# A minibinder against a bacterial DUF4143 domain-containing protein

The binder covers a largely hydrophobic surface on its target, a bacterial DUF4143 domain-containing protein. Target helices supply aromatic rings, methionines and a few positive charges, while an adjoining strand and several loops add a mix of nonpolar side chains, asparagines and exposed backbone.

The target sequence is: MEWLQNAGIVNVCYGLENLELPLKGNYDPKQYKLYYKDIGLLIASLDREAQDDLRSNNNLGTYKGALYENIVGDMLVKQGYDLYFYRQDKLSIEMDFFVRNADSLIPVEVKANNSVSPSLNKLVKPDNKYSDIRFGIKLCAANIGFNGSILTLPYFTTFMLRRFLKERVMG

The starting design, a helical minibinder of 66 residues, is: MIDFLKLFLETVKNGDDEEKGKEYFMDFYRQYKEGNLPSQEQVEKINELFEELKKDPEAFKAKYRQ

Here is the predicted structure of the unmutated complex.
């Protein structure tokens, strides 16, 4: 694993044990996911049919959370974030990424479509036990909005997310 | 070179079209990976749009979505 990271081939995303700040004090180094820095390598790892669709820019909308999740992860790292995720099967919570600003732990989910996000809803609900989580971000293809708890943004806005979160705190 | 501000506004305008949004994202990402980044002026204008969204999401959608 360390060799792939040192060679600049992958980004490593570590699993959080506790959903609280500081992030570096709350992750498990044995629980990790790997993302490719180069989506060409991701595409090469897929079966032939998926490779053909992605290569021709056809049906990109049908392939999949994995591609967009990988791209979002790389864009977050390029802004200087370390990557963290959370998975708790007994609570039915799975969250692609967590980032932070000065006072908030911010869940970021990459949605393949505009559907509801049960995991985000659980994390941001009014009586949640996660005192550092004040709102969440849902990244999707086209939708944009804010319902007081979840900010919905198009995938590509990730490129300036750190700037947005650093200078502007959701109220 | 792609006009990133125009791309952002088109994505917002076409907010109900997931397939077009995915096309716009891949177009953006290809340019992004090649080092073709938004200009500082474009970034500042997009940031102003984020402030409008945060302040009043319904007014933002009425103004920028068809």
């Amino acid at each position: 694993m360390e060799w792939l990271q040192n060679a600049g081939i992958v980004n490593v995303c570590y699993g959080l044990e506790n959903l609280e700040l500081p992030l570096k004090g709350n992750y498990d180094p044995k629980q990790y996911k790997l993302y490719y820095k180069d989506i060409g390598l991701l595409i090469a790892s897929l079966d032939r049919e998926a490779q053909d669709d992605l290569r021709s820019n056809n049906n990109l909308g049908t392939y999949k959370g994995a591609l967009y999740e990988n791209i979002v992860g790389d864009m977050l790292v390029k802004q200087g974030y370390d990557l963290y995720f959370y998975r708790q099967d007994k609570l039915s919570i799975e969250m692609d990424f967590f980032v932070r600003n000065a006072d908030s732990l911010i869940p970021v989910e990459v949605k393949a479509n505009n559907s509801v996000s049960p995991s985000l809803n659980k994390l941001v609900k009014p009586d949640n036990k996660y005192s550092d989580i004040r709102f969440g971000i849902k990244l999707c293809a086209a939708n944009i909005g804010f319902n007081g708890s979840i900010l919905t943004l198009p995938y590509f806005t990730t490129f300036m997310l750190r700037r947005f979160l650093k200078e502007r705190v959701m109220g | 070179m792609i006009d990133f501000l125009k791309l952002f506004l088109e994505t917002v305008k076409n907010g109900d079209d997931e397939e077009k949004g995915k096309e716009y994202f891949m177009d953006f990402y290809r340019q992004y990976k090649e080092g073709n980044l938004p200009s500082q002026e474009q970034v500042e204008k997009i940031n102003e749009l984020f402030e409008e969204l945060k302040k009043d999401p319904e007014a933002f959608k009425a103004k920028y979505r068809q």

All structures and outcomes here are computed, so they are plausible forecasts that no measurement has confirmed. Each round makes its replacements in the best design so far and is judged against it.

## The edges and the aromatic center

What happens with P57L, in the binder's fourth helix?

Computed binding goes down, and the starting design stays. Proline rests against the target's F146. Leucine keeps that contact and also reaches the target's G145, but the binder's K54 loses touch with the target's M170. Proline's compact, rigid ring may position this end of the binder better than a larger side chain does.

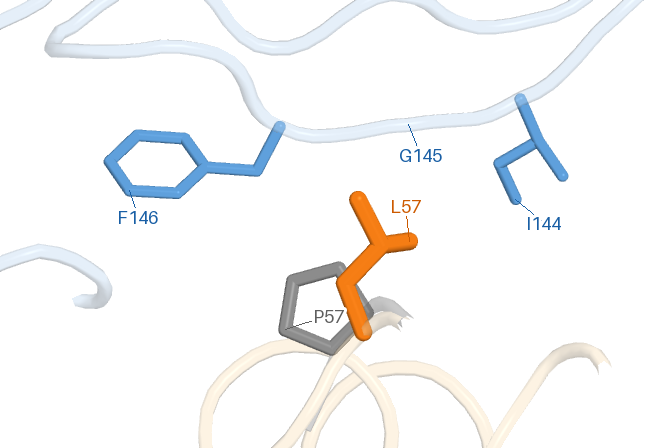
P57L is shown with the old side chain in gray, the new one in orange, and the target's I144, G145 and F146 in blue. Throughout, dashed lines are the polar contacts of just the one model drawn; only those that persist from model to model count as bonds in the text.

How does the design fare with F28I, in the second helix?

This replacement is predicted to be severely damaging and is dropped. The binder's F28 lies against the target's M75, F156 and F159, whereas the isoleucine variant cannot be placed reliably on the target. A short, branched side chain probably cannot stand in for a broad ring on this patch.

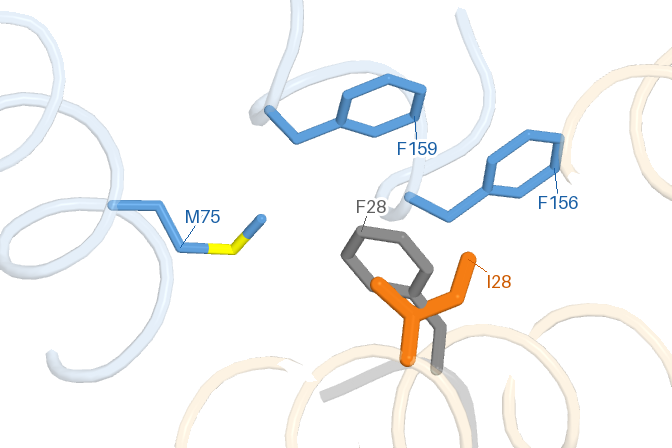
F28I is shown beside the target's M75, F156 and F159.

What does E44D do in the third helix?

It is predicted to be tolerated, with no real change, so glutamate stays. The binder's E44 forms a salt bridge with the target's R163, while the shorter aspartate finds no lasting partner. Elsewhere, the binder's G15 gains a backbone hydrogen bond with the target's N143, and its E18 stops packing against the target's N114. The salt bridge appears dispensable.

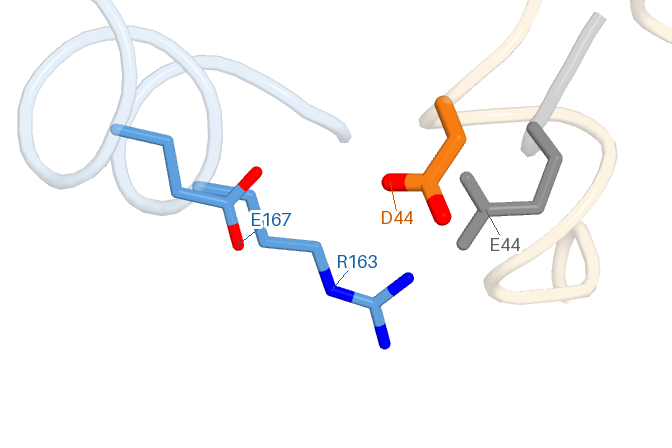
E44D is shown with the target's R163 and E167.

## The target's loops and the neighboring hydrophobic patch

What follows from D17G, in the loop between the binder's first two helices?

Computed binding goes up, making this the best design so far. Aspartate and glycine both merely graze the target's A142. Farther away, the binder's L53 gains contact with the target's L151, and its K54 leaves the target's M170. The local contacts do not explain the improvement, though glycine may ease the turn.

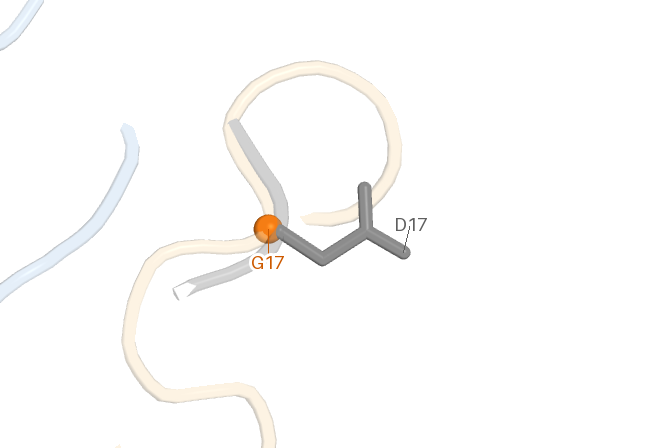
D17G is shown with no target residue near enough to be drawn.

How does F8Y+I46S, spanning the first and third helices, compare?

Computed binding holds about level, and the pair is not kept. The binder's F8 touches the target's I144, F156 and T157. Tyrosine, in a shifted pose, meets the target's A141, A142, P154 and F156 and hydrogen bonds to the A142 backbone. Serine at position 46 keeps isoleucine's contact with the target's M160 and adds F159. The binder's V12 and V43 lose contacts while its F4, Y24 and N47 gain some, so gains and losses may cancel.

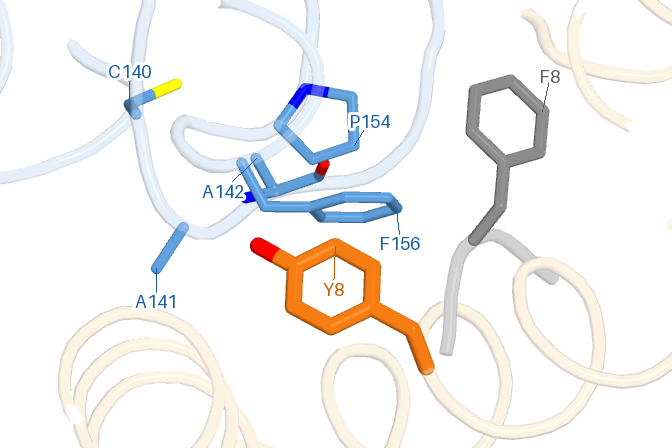
F8Y is shown near the target's A141, A142, P154 and F156, with the old binder laid onto the new pose.

What is the effect of E18I+E44K, in the second and third helices?

The pair is expected to hurt badly and is set aside. Beforehand, the binder's E18 lies against the target's N113 and hydrogen bonds to the backbone of N114, while its E44 pairs with the target's R163. Afterward, no dependable bound arrangement emerges. An isoleucine side chain cannot make that hydrogen bond, and lysine may repel the arginine, so either could be responsible.

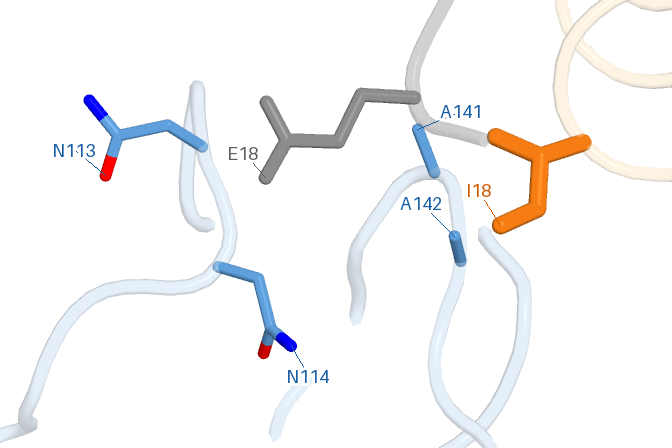
E18I is shown near the target's N113, N114, A141 and A142, with the variant laid onto the earlier design's pose.

Where does F8L+G15H, in the first helix and the following loop, leave the design?

Computed binding falls, so neither replacement carries forward. Leucine at position 8 holds on to the target's F156 but loses I144 and T157. The binder's G15 brushes the target's A142 and N143, whereas histidine makes no consistent contact. Reduced hydrophobic coverage and a disturbed turn are both plausible causes.

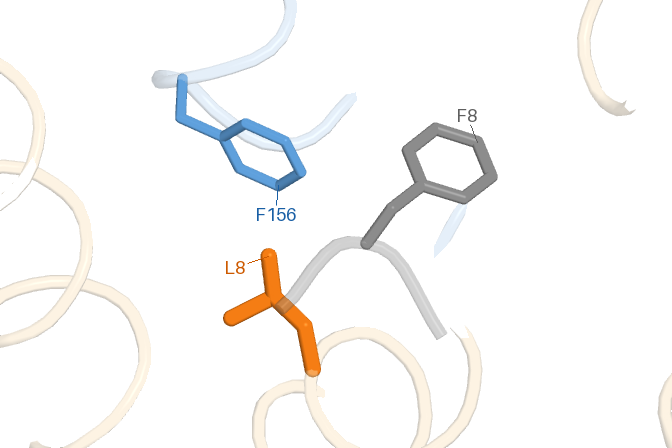
F8L is shown beside the target's F156, with the old binder laid onto the new pose.

What comes of G17D+F50I, which restores the loop aspartate and alters the third helix?

Computed binding goes up sharply, and this becomes the best design so far. The binder's D17 only skims the target's A141 and A142. At position 50, phenylalanine touches the target's L153, T157, M160 and F164; isoleucine keeps L153 and F164 and trades the others for L151. The binder's K54 also reaches that leucine, and its E18 gains a hydrogen bond to the target's N114, although some packing is lost elsewhere.

This design differs from the start only by F50I, which points to that replacement as the source of the gain. The smaller side chain may let the helix settle against the target's strand.

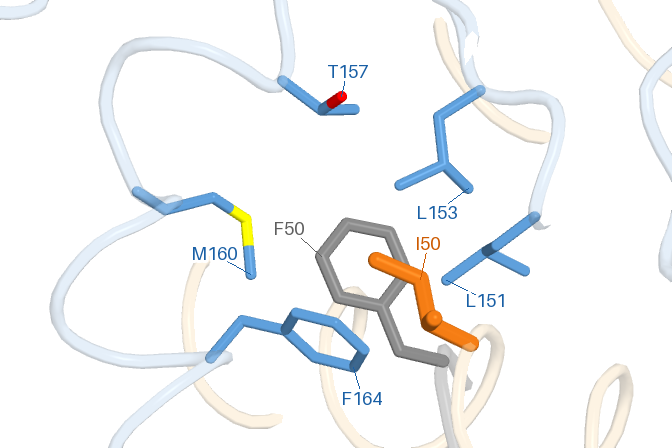
F50I is shown among the target's L151, L153, T157, M160 and F164.

How does the design respond to G15Q+P57Y, in the first loop and the fourth helix?

The combination is predicted to be very damaging and is discarded. The binder's G15 makes a backbone-to-backbone hydrogen bond with the target's N143; glutamine instead lies against N143 and I144 and bonds to the I144 backbone. Tyrosine at position 57 bonds to that backbone too, exchanging proline's contact with the target's F146 for G145. The binder's K22 loses its hydrogen bond to the target's A112. The new bonds may not make up for losing the backbone shapes that glycine and proline favor.

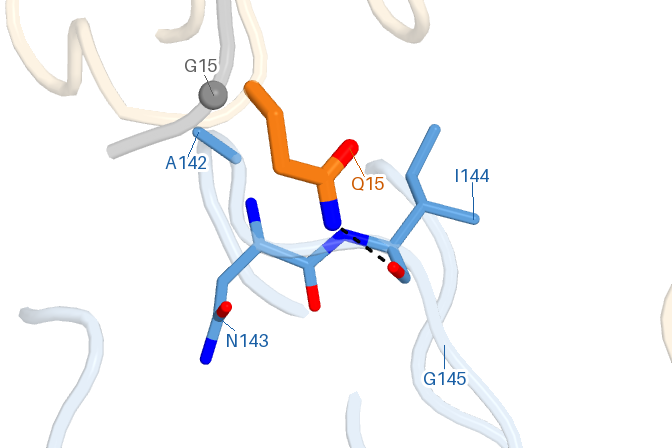
G15Q is shown beside the target's A142, N143, I144 and G145.

## The face of the binder's second helix

What does Y29F+Y32V do toward the end of this helix?

Computed binding drops steeply, and both tyrosines stay. Phenylalanine at position 29 touches the target's I39 and I71, just as tyrosine does. Valine at position 32, however, loses the tyrosine's contacts with the target's M75 and K78. Its short reach is the likelier cause, though neither replacement is tested alone.

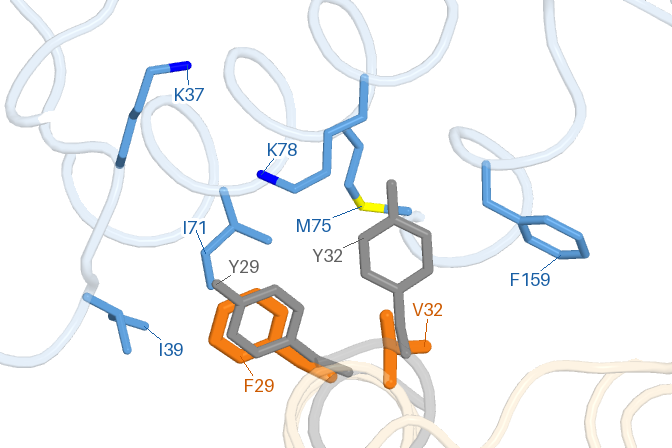
Y29F+Y32V is shown with the target's K37, I39, I71, M75, K78 and F159.

What happens when F25M+L53D changes the second and third helices together?

This is expected to hurt greatly and is not adopted. Methionine meets the same target residues as the binder's F25, namely Y68, I71, Y155 and F156, but has no ring to offer these mostly aromatic partners. Aspartate at position 53 gives up leucine's contacts with the target's G145 and L151 and puts a charge beside its nonpolar I144. Hydrogen bonds from the binder's G15 and E18 also disappear, despite new contacts for its T11 and Y29. Both replacements could contribute.

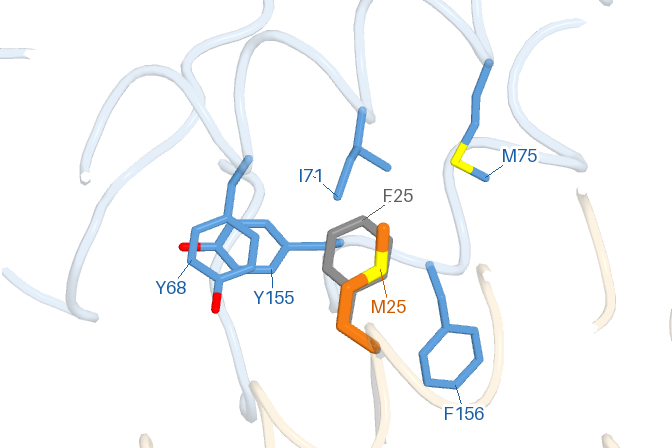
F25M is shown among the target's Y68, I71, M75, Y155 and F156.

How does F28Y, which adds a hydroxyl to the ring, turn out?

It is predicted to be damaging, so phenylalanine remains. Both rings contact the target's M75, F156 and F159, so the contacts alone do not account for the result. The hydroxyl may be costly to bury in such nonpolar surroundings. Together with F28I, this suggests that the site prefers a plain aromatic ring.

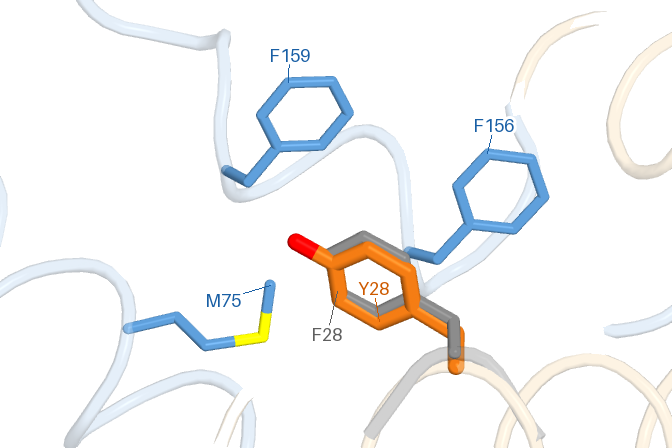
F28Y is shown against the target's M75, F156 and F159.

What results from D16Y+K22W, in the first loop and the second helix?

Computed binding goes down, and the pair is left behind. Tyrosine at position 16 settles against the target's N114 and A142, which aspartate only grazes. Tryptophan at position 22 keeps lysine's contact with the target's Y68 and adds K64 and L67, but loses the hydrogen bond to the A112 backbone. The binder's G15 and E18 also lose their hydrogen bonds to the target's N143 and N114. Added bulk may be displacing these polar contacts.

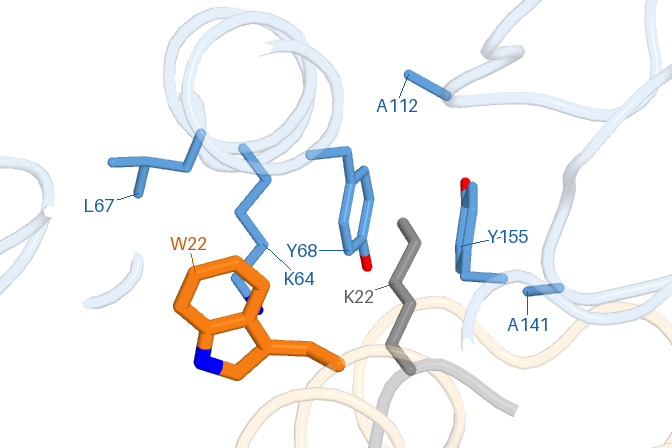
K22W is shown near the target's K64, L67, Y68 and A112.

How does F25L+I46Q, in the second and third helices, perform?

The pair is predicted to be highly damaging and is rejected. The binder's F25 ordinarily sits among the target's Y68, I71, Y155 and F156, and its I46 on the target's M160, but the variant has no trustworthy placement. Serine at position 46 is tolerated alongside F8Y, so suspicion leans toward the lost ring, without clearing glutamine.

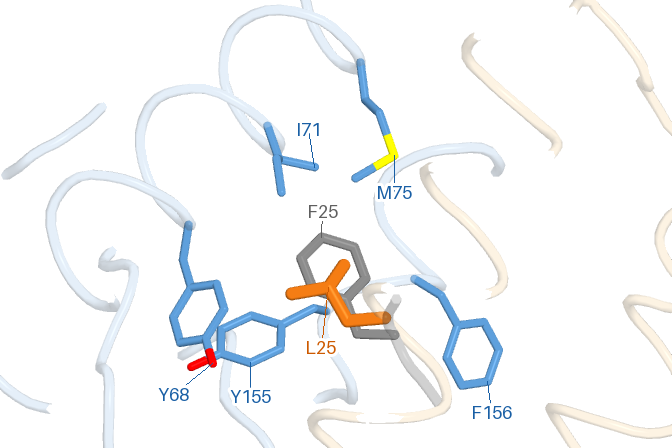
F25L is shown with the target's Y68, I71, M75, Y155 and F156.

## The charged rim

What does E44W change in the third helix?

It is expected neither to help nor to hurt, and glutamate is retained. Tryptophan forfeits the salt bridge with the target's R163 and makes no stable contact of its own. The binder's Q40 hydrogen bonds to that arginine instead, while its L53 loses the target's L151. As with E44D, the salt bridge seems to matter little.

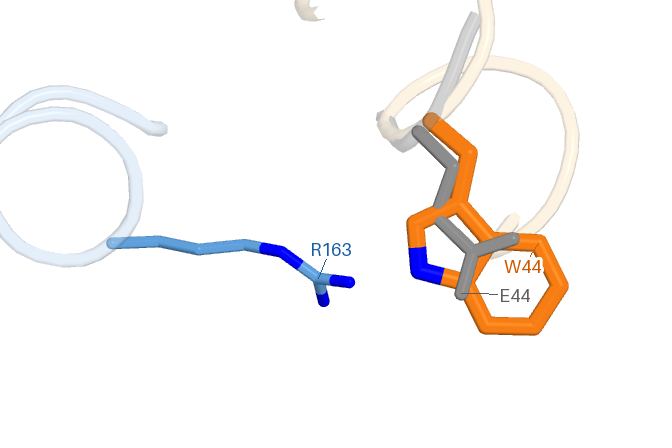
E44W is shown beside the target's R163.

What is the outcome of K22E+N47H, in the second and third helices?

The pair is predicted to be advantageous and is carried forward. Glutamate at position 22 gives up lysine's hydrogen bond to the target's A112, keeps its contact with Y68, and forms a salt bridge with the target's K64. Histidine at position 47 retains asparagine's contact with the target's M160 and extends to F164. Complementary charge and added ring packing could each help, and this round does not separate them.

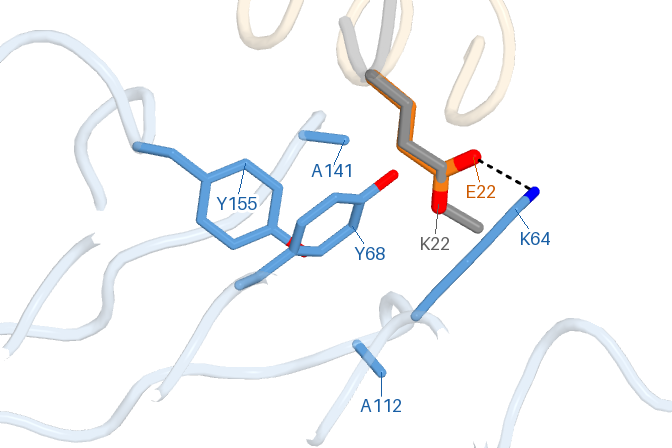
K22E is shown near the target's K64, Y68, A112, A141 and Y155.

## What the whole surface asks of a binder

The best design overall carries K22E+N47H+F50I, and its computed binding is far above that of the start.

Its sequence is: MIDFLKLFLETVKNGDDEEKGEEYFMDFYRQYKEGNLPSQEQVEKIHELIEELKKDPEAFKAKYRQ

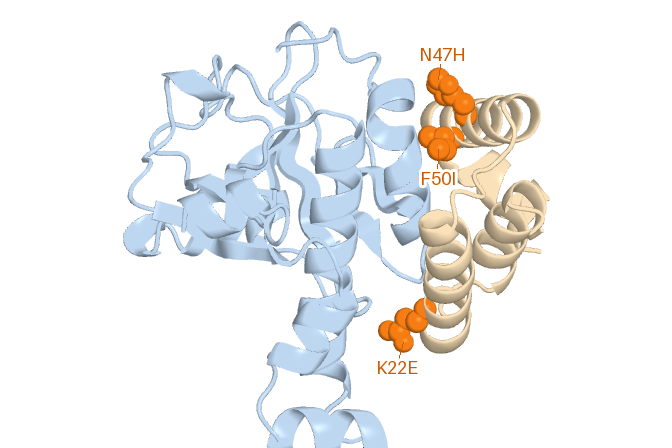
The final complex is shown with the target in pale blue, the binder in pale orange, and the side chains that differ from the start as orange spheres.

The predictions favor an aromatic face on the binder's second helix, with F25, F28, Y29 and Y32 covering the target's helical surface around Y68, I71, M75 and F156. The evidence is clearest at position 28, where phenylalanine outperforms both isoleucine and tyrosine. On the third helix, they favor aliphatic side chains, I50 and L53, against the target's strand at L151 and L153.

Around this center, the favored design has a ring at position 8, glycine at 15 and proline at 57. Its E18 hydrogen bonds to the target's N114, and its E22 and H47, supported only as a pair, meet the target's K64 and F164. Position 44 accepts aspartate or tryptophan, though lysine there remains suspect.

The predictions argue against shrinking the second helix's aromatic side chains, placing a charge at position 53, or crowding the binder's first loop, even when the larger side chains make new contacts.